The target is a bacterial DUF2442 domain-containing protein: MSSRKSTPRTSSSAGTNTFTAEPRAAGIDFTDDTLILRLADGRRLLVPLDWLPRLKNASASDRSRYELIDGGEEIRWPTLDEDLSVPGLLGLPD

The starting binder is an antibody Fv: VH: QVQLVQSGAEVKKPGASVKVSCRASGYTITDGLLSWVRQAPGQGLEWMGWIDPEEGETDYSQKLQGRVTMTTDTSTNTVYMELRTLQSDDTAVYYCARDRSRGPFYLSSRGFGVWGQGTTVTVSS VL: DVVMTQSPLSLPVTLGQPASISCRSSQSLLGSSGRSSLNWFQQGPGQSPRRLIYKARYKASGVPDRFSGSGSGTDFTLKISRVEAEDVGVYYCMQESGGRTTFGGGTKVEIK

Backbone model:
Amino acid sequence: MSSRKSTPRTSSSAGTNTFTAEPRAAGIDFTDDTLILRLADGRRLLVPLDWLPRLKNASASDRSRYELIDGGEEIRWPTLDEDLSVPGLLGLPD
Amino acid sequence: QVQLVQSGAEVKKPGASVKVSCRASGYTITDGLLSWVRQAPGQGLEWMGWIDPEEGETDYSQKLQGRVTMTTDTSTNTVYMELRTLQSDDTAVYYCARDRSRGPFYLSSRGFGVWGQGTTVTVSS
Amino acid sequence: DVVMTQSPLSLPVTLGQPASISCRSSQSLLGSSGRSSLNWFQQGPGQSPRRLIYKARYKASGVPDRFSGSGSGTDFTLKISRVEAEDVGVYYCMQESGGRTTFGGGTKVEIK
Repeated sequence: MSSRKSTPRTSSSAGTNTFTAEPRAAGIDFTDDTLILRLADGRRLLVPLDWLPRLKNASASDRSRYELIDGGEEIRWPTLDEDLSVPGLLGLPD
Repeated sequence: QVQLVQSGAEVKKPGASVKVSCRASGYTITDGLLSWVRQAPGQGLEWMGWIDPEEGETDYSQKLQGRVTMTTDTSTNTVYMELRTLQSDDTAVYYCARDRSRGPFYLSSRGFGVWGQGTTVTVSS
Repeated sequence: DVVMTQSPLSLPVTLGQPASISCRSSQSLLGSSGRSSLNWFQQGPGQSPRRLIYKARYKASGVPDRFSGSGSGTDFTLKISRVEAEDVGVYYCMQESGGRTTFGGGTKVEIK
């Protein structure tokens, strides 16, 4: 049970981190084997390109041609016909 | 550009089989799943099943289980759909459609963004 | 299998006027991220289907702004804010939950 007196710092209910309930992409970078997702809240997520065959097999030019949809909830590559869910990249399956 | 090009129209008699090809360009078929969808004249779209070309795994609609077989030829970047024991109600346009990306399925948001041009199969006595 | 029900089956429309198509699924399509695995397609006469909307509300690439999708869970709507002549054809909703795919029965849009 949380204290009725406000703990003066932050709250983290039930031991889970819910302040990222609305994760949004701010940008994408690539290395030879990794997609680097920059989140609007300052976090960075490294995703193996082995998980993303359409991006792994794409040219550097096609990889760079992405769009952030709905404020960064989706990442779309029109020339590759590929879309990624930002909540999905963070482990929240649809 | 990602494209799917299908084989030409077929006319078959009841009891025969048909094998339709779907050749992909602009990507490698082992990157994702591929589905087949058919449409009888004046009717709606009916999903037939998908194939994972890398492993050959398939999932067919219950209606067609036992009559349909999907295969691949990675050397020609082509997927095939064979429908056996044809009857007149199998007359339809058969489409291949690019399904979702291979990999953990929860990462990709959608499939069916690219469709073949369709192959008309007519079954008549 | 998930059953997808569209209404109306036929929708005569006047050019420049709005149109609305309904789709209902027999099971919730809602994922844990709060998005629904519901797509909308348009098929013009003699053509392959074209994707319009995915995850209930996102427009596919190249789709005009007059198209929008809404709804969640089991009830979904496709809207055309101002119908143009090129919008004729049959519209289908489609679910892709659980690895299997089911289409709605279609809604034929015609200019009256």

Binder residues carry H: or L: for the heavy or light chain and are numbered sequentially along each, not by an antibody scheme. Target residues have no prefix. All structures and outcomes here are computed rather than measured, so real binding may differ.

The site combines a hydrophobic patch (W51, L52, L89), an exposed strand (D81 to S85), basic R54 and R76, and many acids, including D70, E74 and the terminal D94. CDR-H3 lies along the strand and patch, with the light chain alongside. Each round edits the template, the best design so far.

## Round 1

Do H:D31N, H:L107R and L:R57Y improve binding?

Result: No, predicted binding is worse, and the template stays.

In the template, H:D31 touches P53, H:L107 fills the hydrophobic patch, and L:R57 pairs with D70 and E73. The variant cannot be placed reliably. Burying a charge and losing salt bridges are both plausible causes.

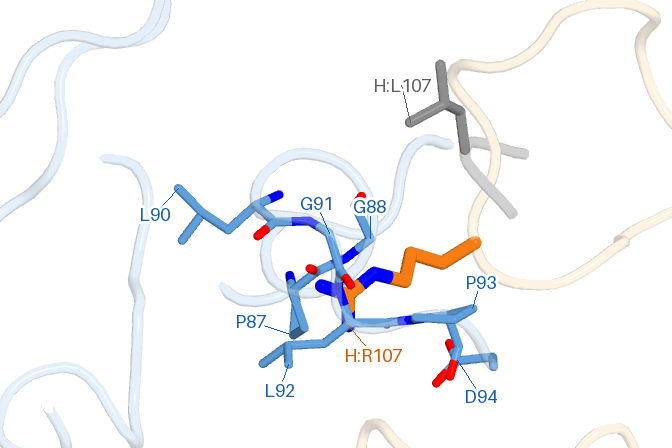
H:L107R, overlaid on the earlier pose near P87, G88 and P93, with the old side chain gray, the new orange and target residues blue. Only one of the repeated predictions is pictured each time, with dashes for its possible hydrogen bonds; the text counts only contacts that most of the models share.

## Round 2

Is the variant with H:R100G and L:S33H a tighter or a looser binder?

Result: Neither; predicted affinity roughly matches the template, which stays.

H:100 only grazes R54 with either residue. L:H33 still rests against P87, though serine's hydrogen bond to D94 disappears, apparently at little net cost.

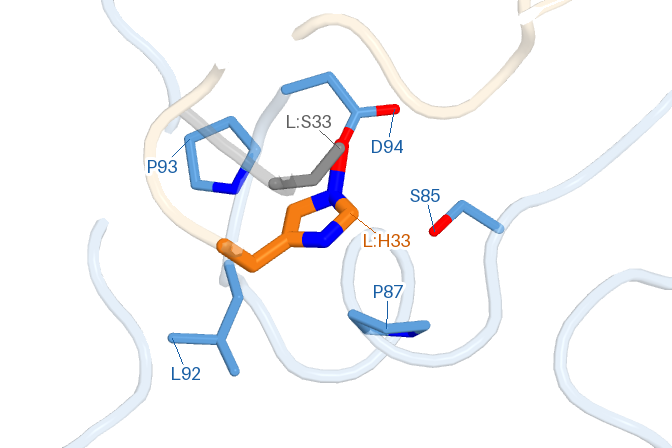
L:S33H near P87, P93 and D94.

## Round 3

Is there any binding benefit from H:R110S?

Result: Yes, a predicted benefit, and this becomes the template.

Arginine's salt bridges to D81 and D83 give way to hydrogen bonds with D83, which also gains L:K55 as a partner. The smaller residue may let neighbours settle against the strand, so a salt bridge is not automatically worth keeping.

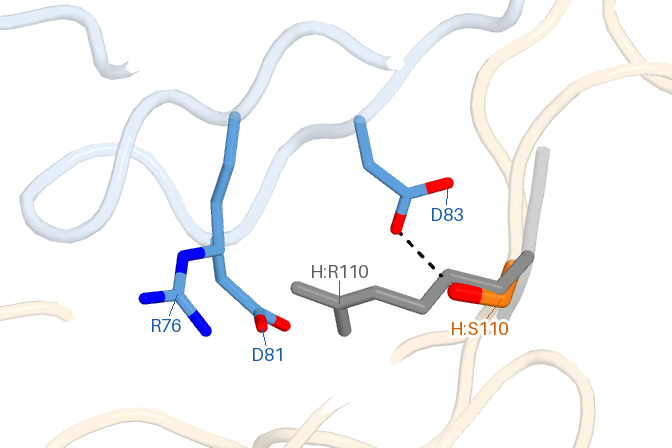
H:R110S with R76, D81 and D83.

## Round 4

In which direction do H:Y106F and H:S108T shift affinity?

Result: Upward; predicted affinity rises, and both edits are kept.

Neither old residue has a stable contact in the template. H:F106 now nestles among W51, L52, L84, G88 and L89 and bonds backbone to backbone with S85, a role H:L107 played at the start. H:T108 hydrogen-bonds to E74 and the D83 backbone. A plain ring suits the greasy patch and a hydroxyl suits the acid, but their shares cannot be separated.

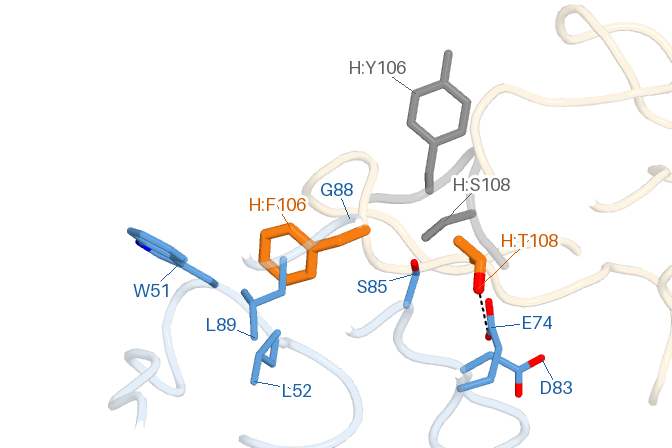
H:Y106F and H:S108T near W51, L52, E74 and D83, with the old binder overlaid on the new pose.

## Round 5

Imagine the template with L:G31R and L:Y58T. How would its affinity compare?

Result: Predicted affinity is much lower, so both are dropped.

L:31 makes no lasting contact either way. L:Y58 lies against I69 and hydrogen-bonds to D70, while threonine reaches neither, making it the likelier cause.

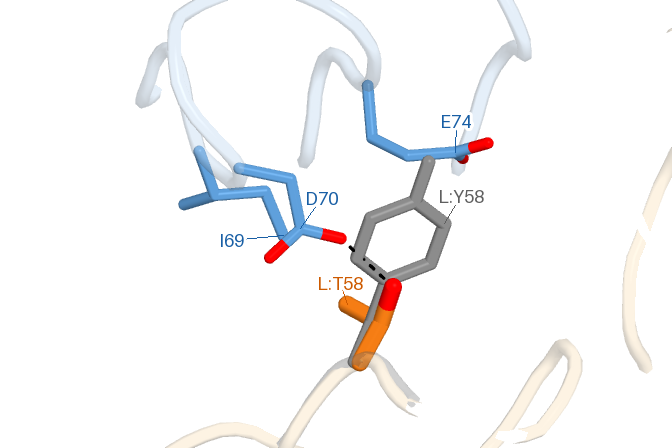
L:Y58T near I69, D70 and E74, with the old binder overlaid on the new pose.

## Round 6

Could H:F106D weaken the interaction?

Result: Yes, it is predicted to weaken it greatly and is discarded.

Phenylalanine covers the hydrophobic patch, whereas the aspartate variant finds no dependable pose. A short, charged side chain probably leaves the patch unfilled and is costly to strip of water.

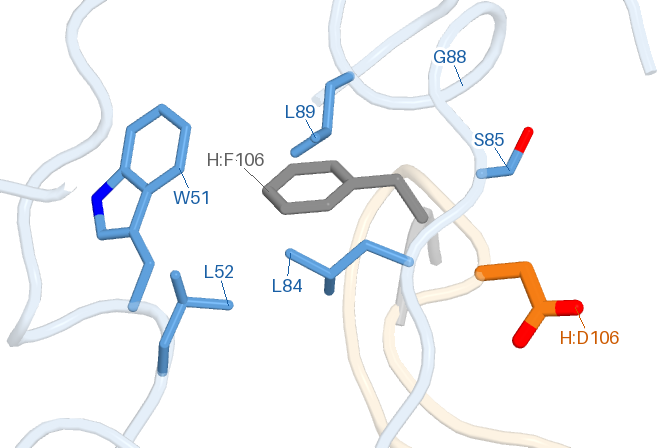
H:F106D with W51, L52, L84 and L89.

## Round 7

Do H:S101K and H:T108F improve binding?

Result: No, predicted binding is far worse, and the template stands.

H:K101 turns serine's hydrogen bond with E82 into a salt bridge but brings positive charge beside R54. H:F108 leans on E74 and S85 without threonine's hydrogen bonds. The pose shifts, and H:F106 loses its hold on W51 and the S85 backbone. Either edit could be responsible.

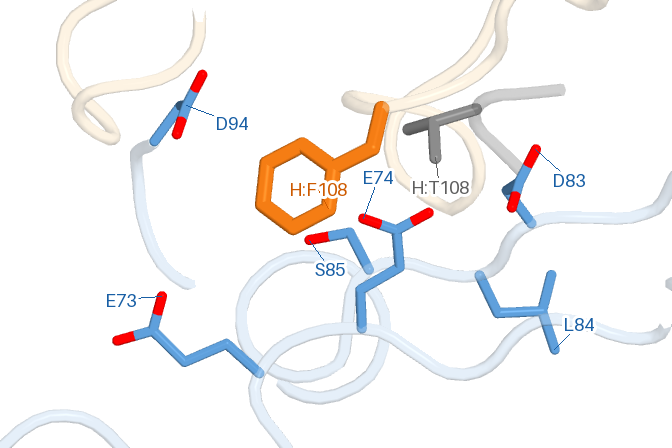
H:T108F near E74, D83 and S85.

## Round 8

With H:D99E and H:S109I, is the binder tighter or looser?

Result: Much looser in the prediction, so neither is kept.

The template's H:D99 bonds to R54 through its backbone, and H:S109 sits against E82. The variant's placement is too uncertain for contacts to explain the loss.

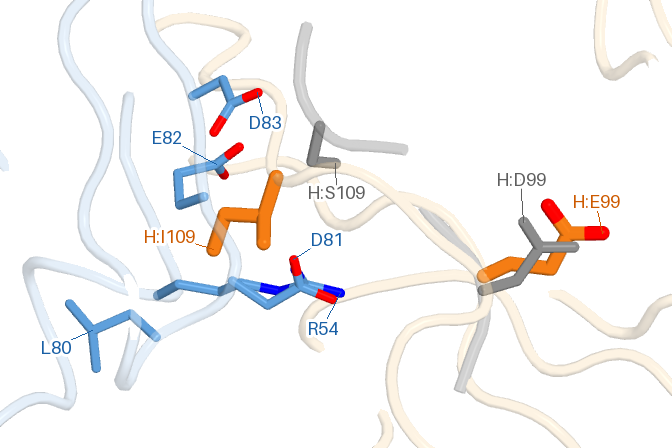
H:S109I and H:D99E near R54, E82 and D83, overlaid on the earlier pose.

## Round 9

Do H:F105W and H:F106W bring any benefit?

Result: None. The pair is a large predicted liability and is dropped.

H:W105 still touches G88, and H:W106 keeps phenylalanine's partners. The contacts do not explain the drop, though the larger ring may fit the patch poorly.

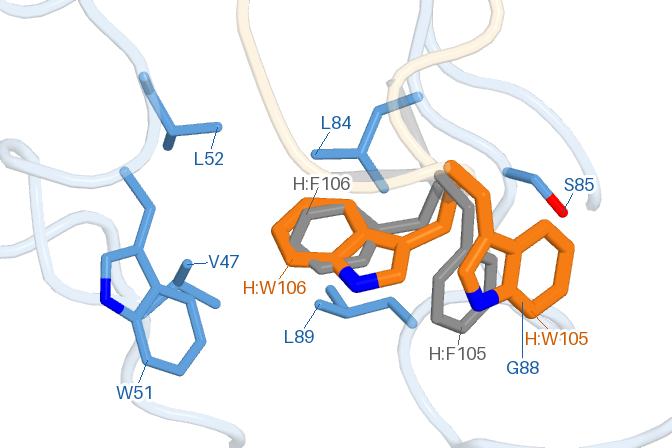
H:F106W and H:F105W near W51, L52, G88 and L89.

## Round 10

Which way do H:G32D, H:F105W and L:S33R move affinity?

Result: Upward in the prediction, and all three enter the template.

H:D32 forms a salt bridge with R54 where glycine made no contact. H:W105 adds a hydrogen bond to the G88 backbone, which phenylalanine's ring cannot donate. Where serine only brushed D94, L:R33 pairs with E22, lies along P87 and D94, and bonds to the P93 backbone. No edit can be credited alone, but tolerance of H:W105 here points to H:F106W as the trouble in round 9.

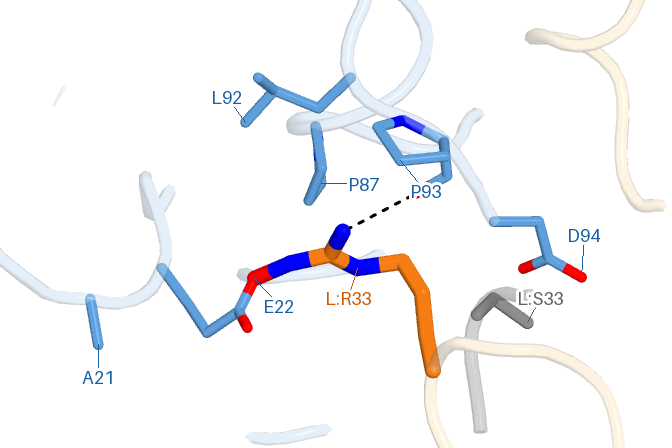
L:S33R near E22, P87, P93 and D94, with the old binder overlaid on the new pose.

## Round 11

How would a version with H:T108W and L:S32H compare?

Result: Its expected affinity is far lower, and the template stays.

H:W108 loses threonine's bonds to E74 and D83, and L:H32 loses serine's bond to the D94 backbone. Both only skim the target, and the pose moves. Bulk may be prying CDR-H3 off the strand.

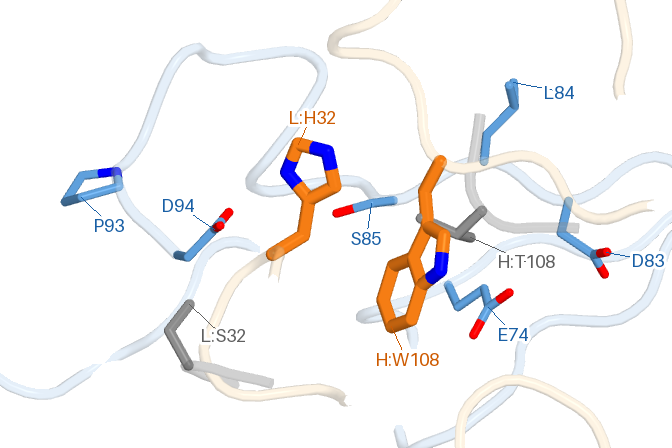
H:T108W and L:S32H near E74, D83 and D94.

## Round 12

Could H:T108I weaken the interaction?

Result: Yes, the predicted weakening is large, and threonine stays.

Isoleucine keeps the D83 backbone bond and lies against E74, L84 and S85, but cannot hydrogen-bond to E74. This lone edit suggests that the position needs a small hydroxyl-bearing residue more than extra packing, consistent with rounds 7 and 11.

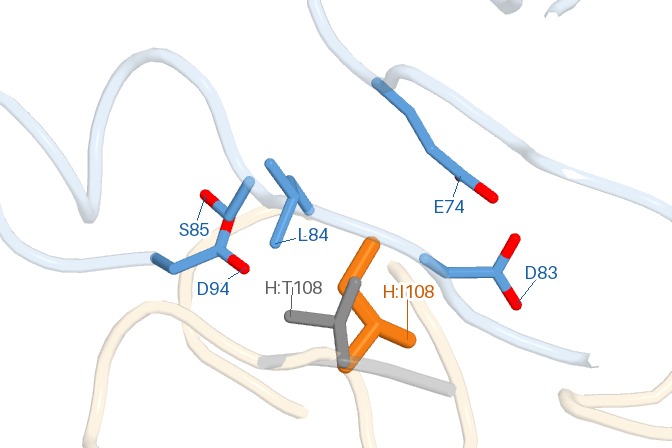
H:T108I with E74, D83, L84 and S85.

## Round 13

Do H:S110L, L:R33F and L:Y54V improve binding?

Result: No, modelled binding is worse, and none is kept.

H:110 loses its faint touch on D81. L:F33 moves to G91, L92 and the D94 backbone, giving up the E22 salt bridge, while L:V54 loses tyrosine's hydrogen bond to R76. The pose shifts, and the lost polar contacts may account for the decline.

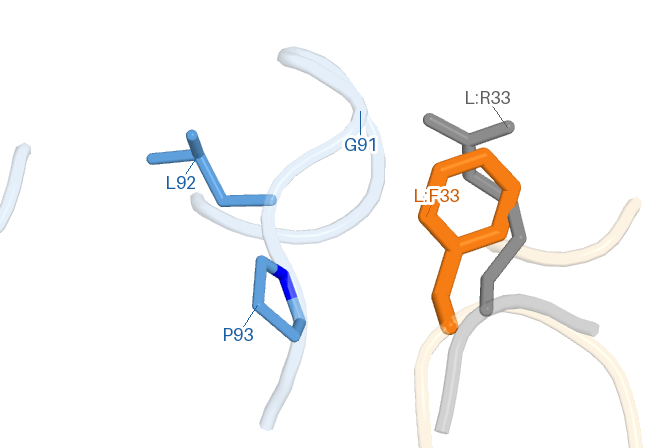
L:R33F near G91, L92 and P93, with the old binder overlaid on the new pose.

## Round 14

Do L:R33Y and L:Y54F make a tighter or a looser binder?

Result: Far looser, as computed, so the template is unchanged.

L:Y33 also trades E22 for G91, L92 and the D94 backbone. L:F54 rests on D83 but lacks the hydroxyl to bond with R76. The same two polar links vanish again, so their importance remains entangled.

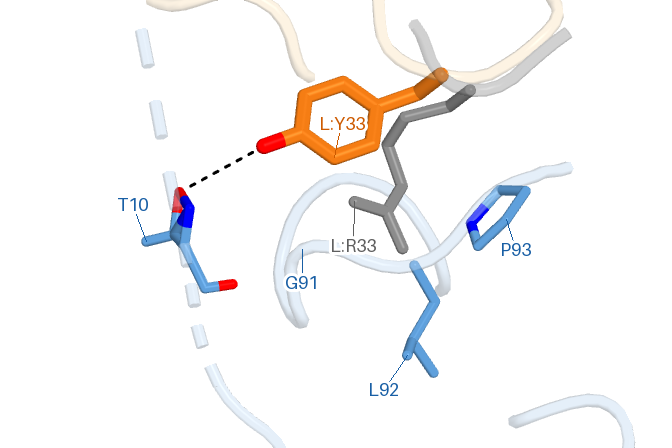
L:R33Y near G91, L92 and P93, with the old binder overlaid on the new pose.

## Round 15

Is anything gained from H:L107F, H:T108S and L:K55L?

Result: No. Together they are a major predicted liability and are discarded.

H:F107 extends leucine's contact with E82 to L52 and L84, and H:S108 preserves threonine's hydrogen bonds. L:L55, however, forfeits salt bridges to E74 and D83. That is the clearest suspect, although H:S109 also loses hold of E82.

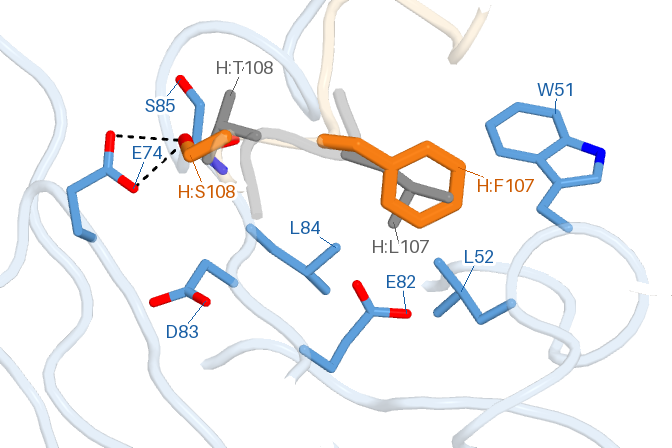
H:L107F and H:T108S near L52, E74, E82 and D83.

## Round 16

In which direction does L:Y54W shift affinity?

Result: Sharply downward in the prediction, so tyrosine stays.

Tryptophan presses against R76 and D83, but the hydrogen bond to R76 goes, as does L:K55's salt bridge to D83. Valine, phenylalanine and tryptophan all lose the R76 bond, suggesting that tyrosine's hydroxyl matters.

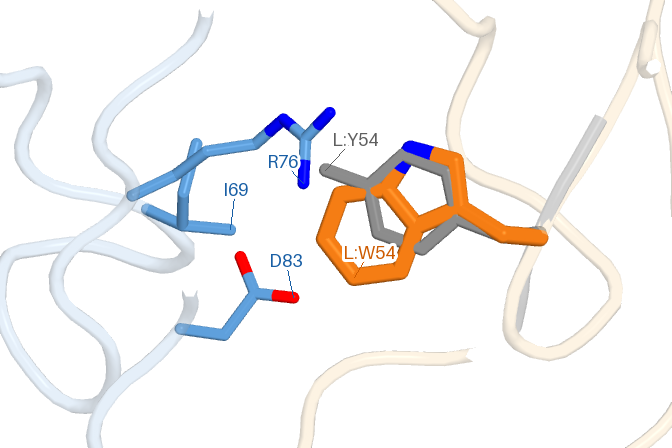
L:Y54W with I69, R76 and D83.

## Round 17

Suppose the template carries H:W105P and L:R33Y. How does it compare?

Result: Predicted affinity is much lower, and both are dropped.

Proline abandons tryptophan's contacts with G88 and may distort the loop, since H:F106 also loses L52. L:Y33 touches G88, L92 and D94 but again leaves E22 unpaired. Both could contribute.

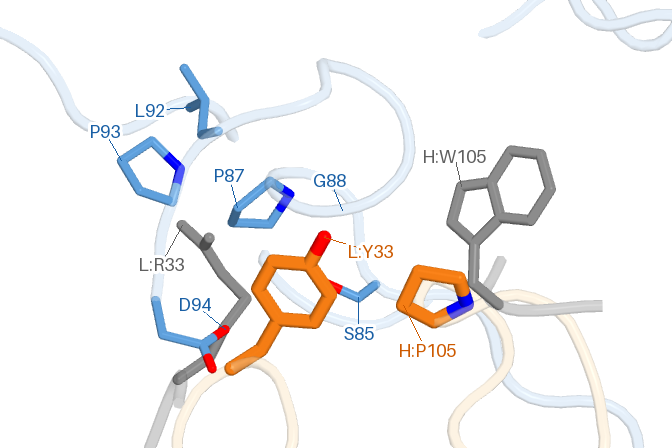
L:R33Y and H:W105P near G88, L92 and D94, with the old binder overlaid on the new pose.

## Round 18

Could L:G31R and L:S32R weaken the interaction?

Result: Unlikely; they are predicted to strengthen it, and both are kept.

L:R32 replaces serine's hydrogen bond to the D94 backbone with a salt bridge to that residue. L:R31 still has no lasting contact, though its charge may help near an acidic surface. Its presence here supports blaming L:Y58T in round 5.

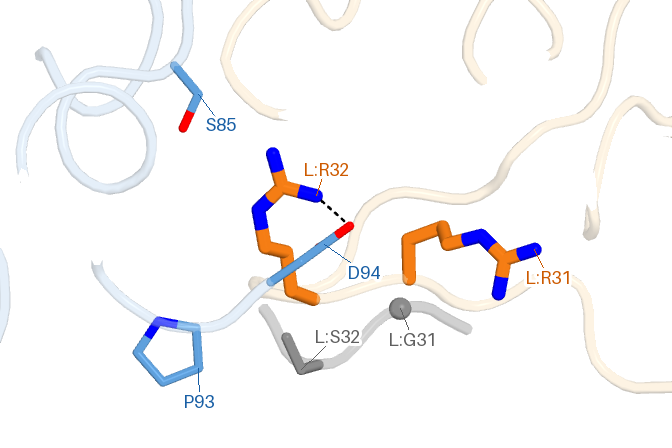
L:S32R and L:G31R near S85, P93 and D94.

## What the target wants

The best design comes from round 18 and is predicted, with a confidently modelled interface, to bind far better than the start: VH: QVQLVQSGAEVKKPGASVKVSCRASGYTITDDLLSWVRQAPGQGLEWMGWIDPEEGETDYSQKLQGRVTMTTDTSTNTVYMELRTLQSDDTAVYYCARDRSRGPWFLTSSGFGVWGQGTTVTVSS VL: DVVMTQSPLSLPVTLGQPASISCRSSQSLLRRRGRSSLNWFQQGPGQSPRRLIYKARYKASGVPDRFSGSGSGTDFTLKISRVEAEDVGVYYCMQESGGRTTFGGGTKVEIK

It carries H:G32D, H:F105W, H:Y106F, H:S108T, H:R110S, L:G31R, L:S32R and L:S33R.

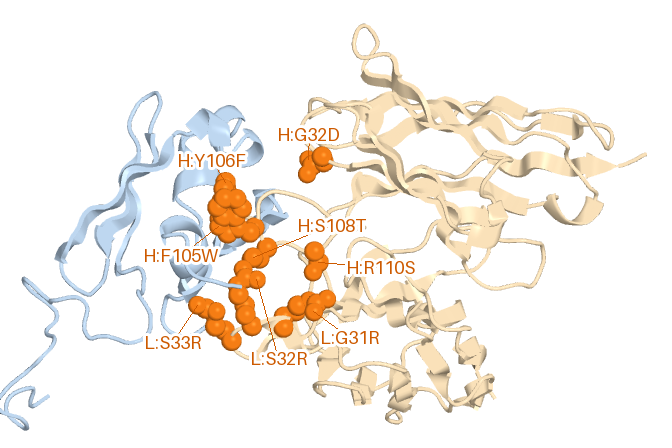
The final complex, with the target pale blue, the binder pale orange and side chains changed from the start as orange spheres.

The predictions favor a CDR-H3 that pairs with the backbone of D83 and S85, with phenylalanine at H:106 in the hydrophobic patch, threonine at H:108 bonding to E74, and a small serine at H:110. The tyrosines L:Y54 and L:Y58 suit R76 and the I69/D70 edge.

Around this core, they favor complementary charge: L:R32 at D94, L:R33 at E22, L:K55 at E74 and D83, and H:D32 at R54, alongside H:W105 at G88. Support for these comes from combined edits, so it is less certain.

They disfavor an acid, and probably a larger ring, at H:106, bulky or nonpolar residues at H:108, and trading the light chain's salt bridges and hydrogen bonds for hydrophobic contact.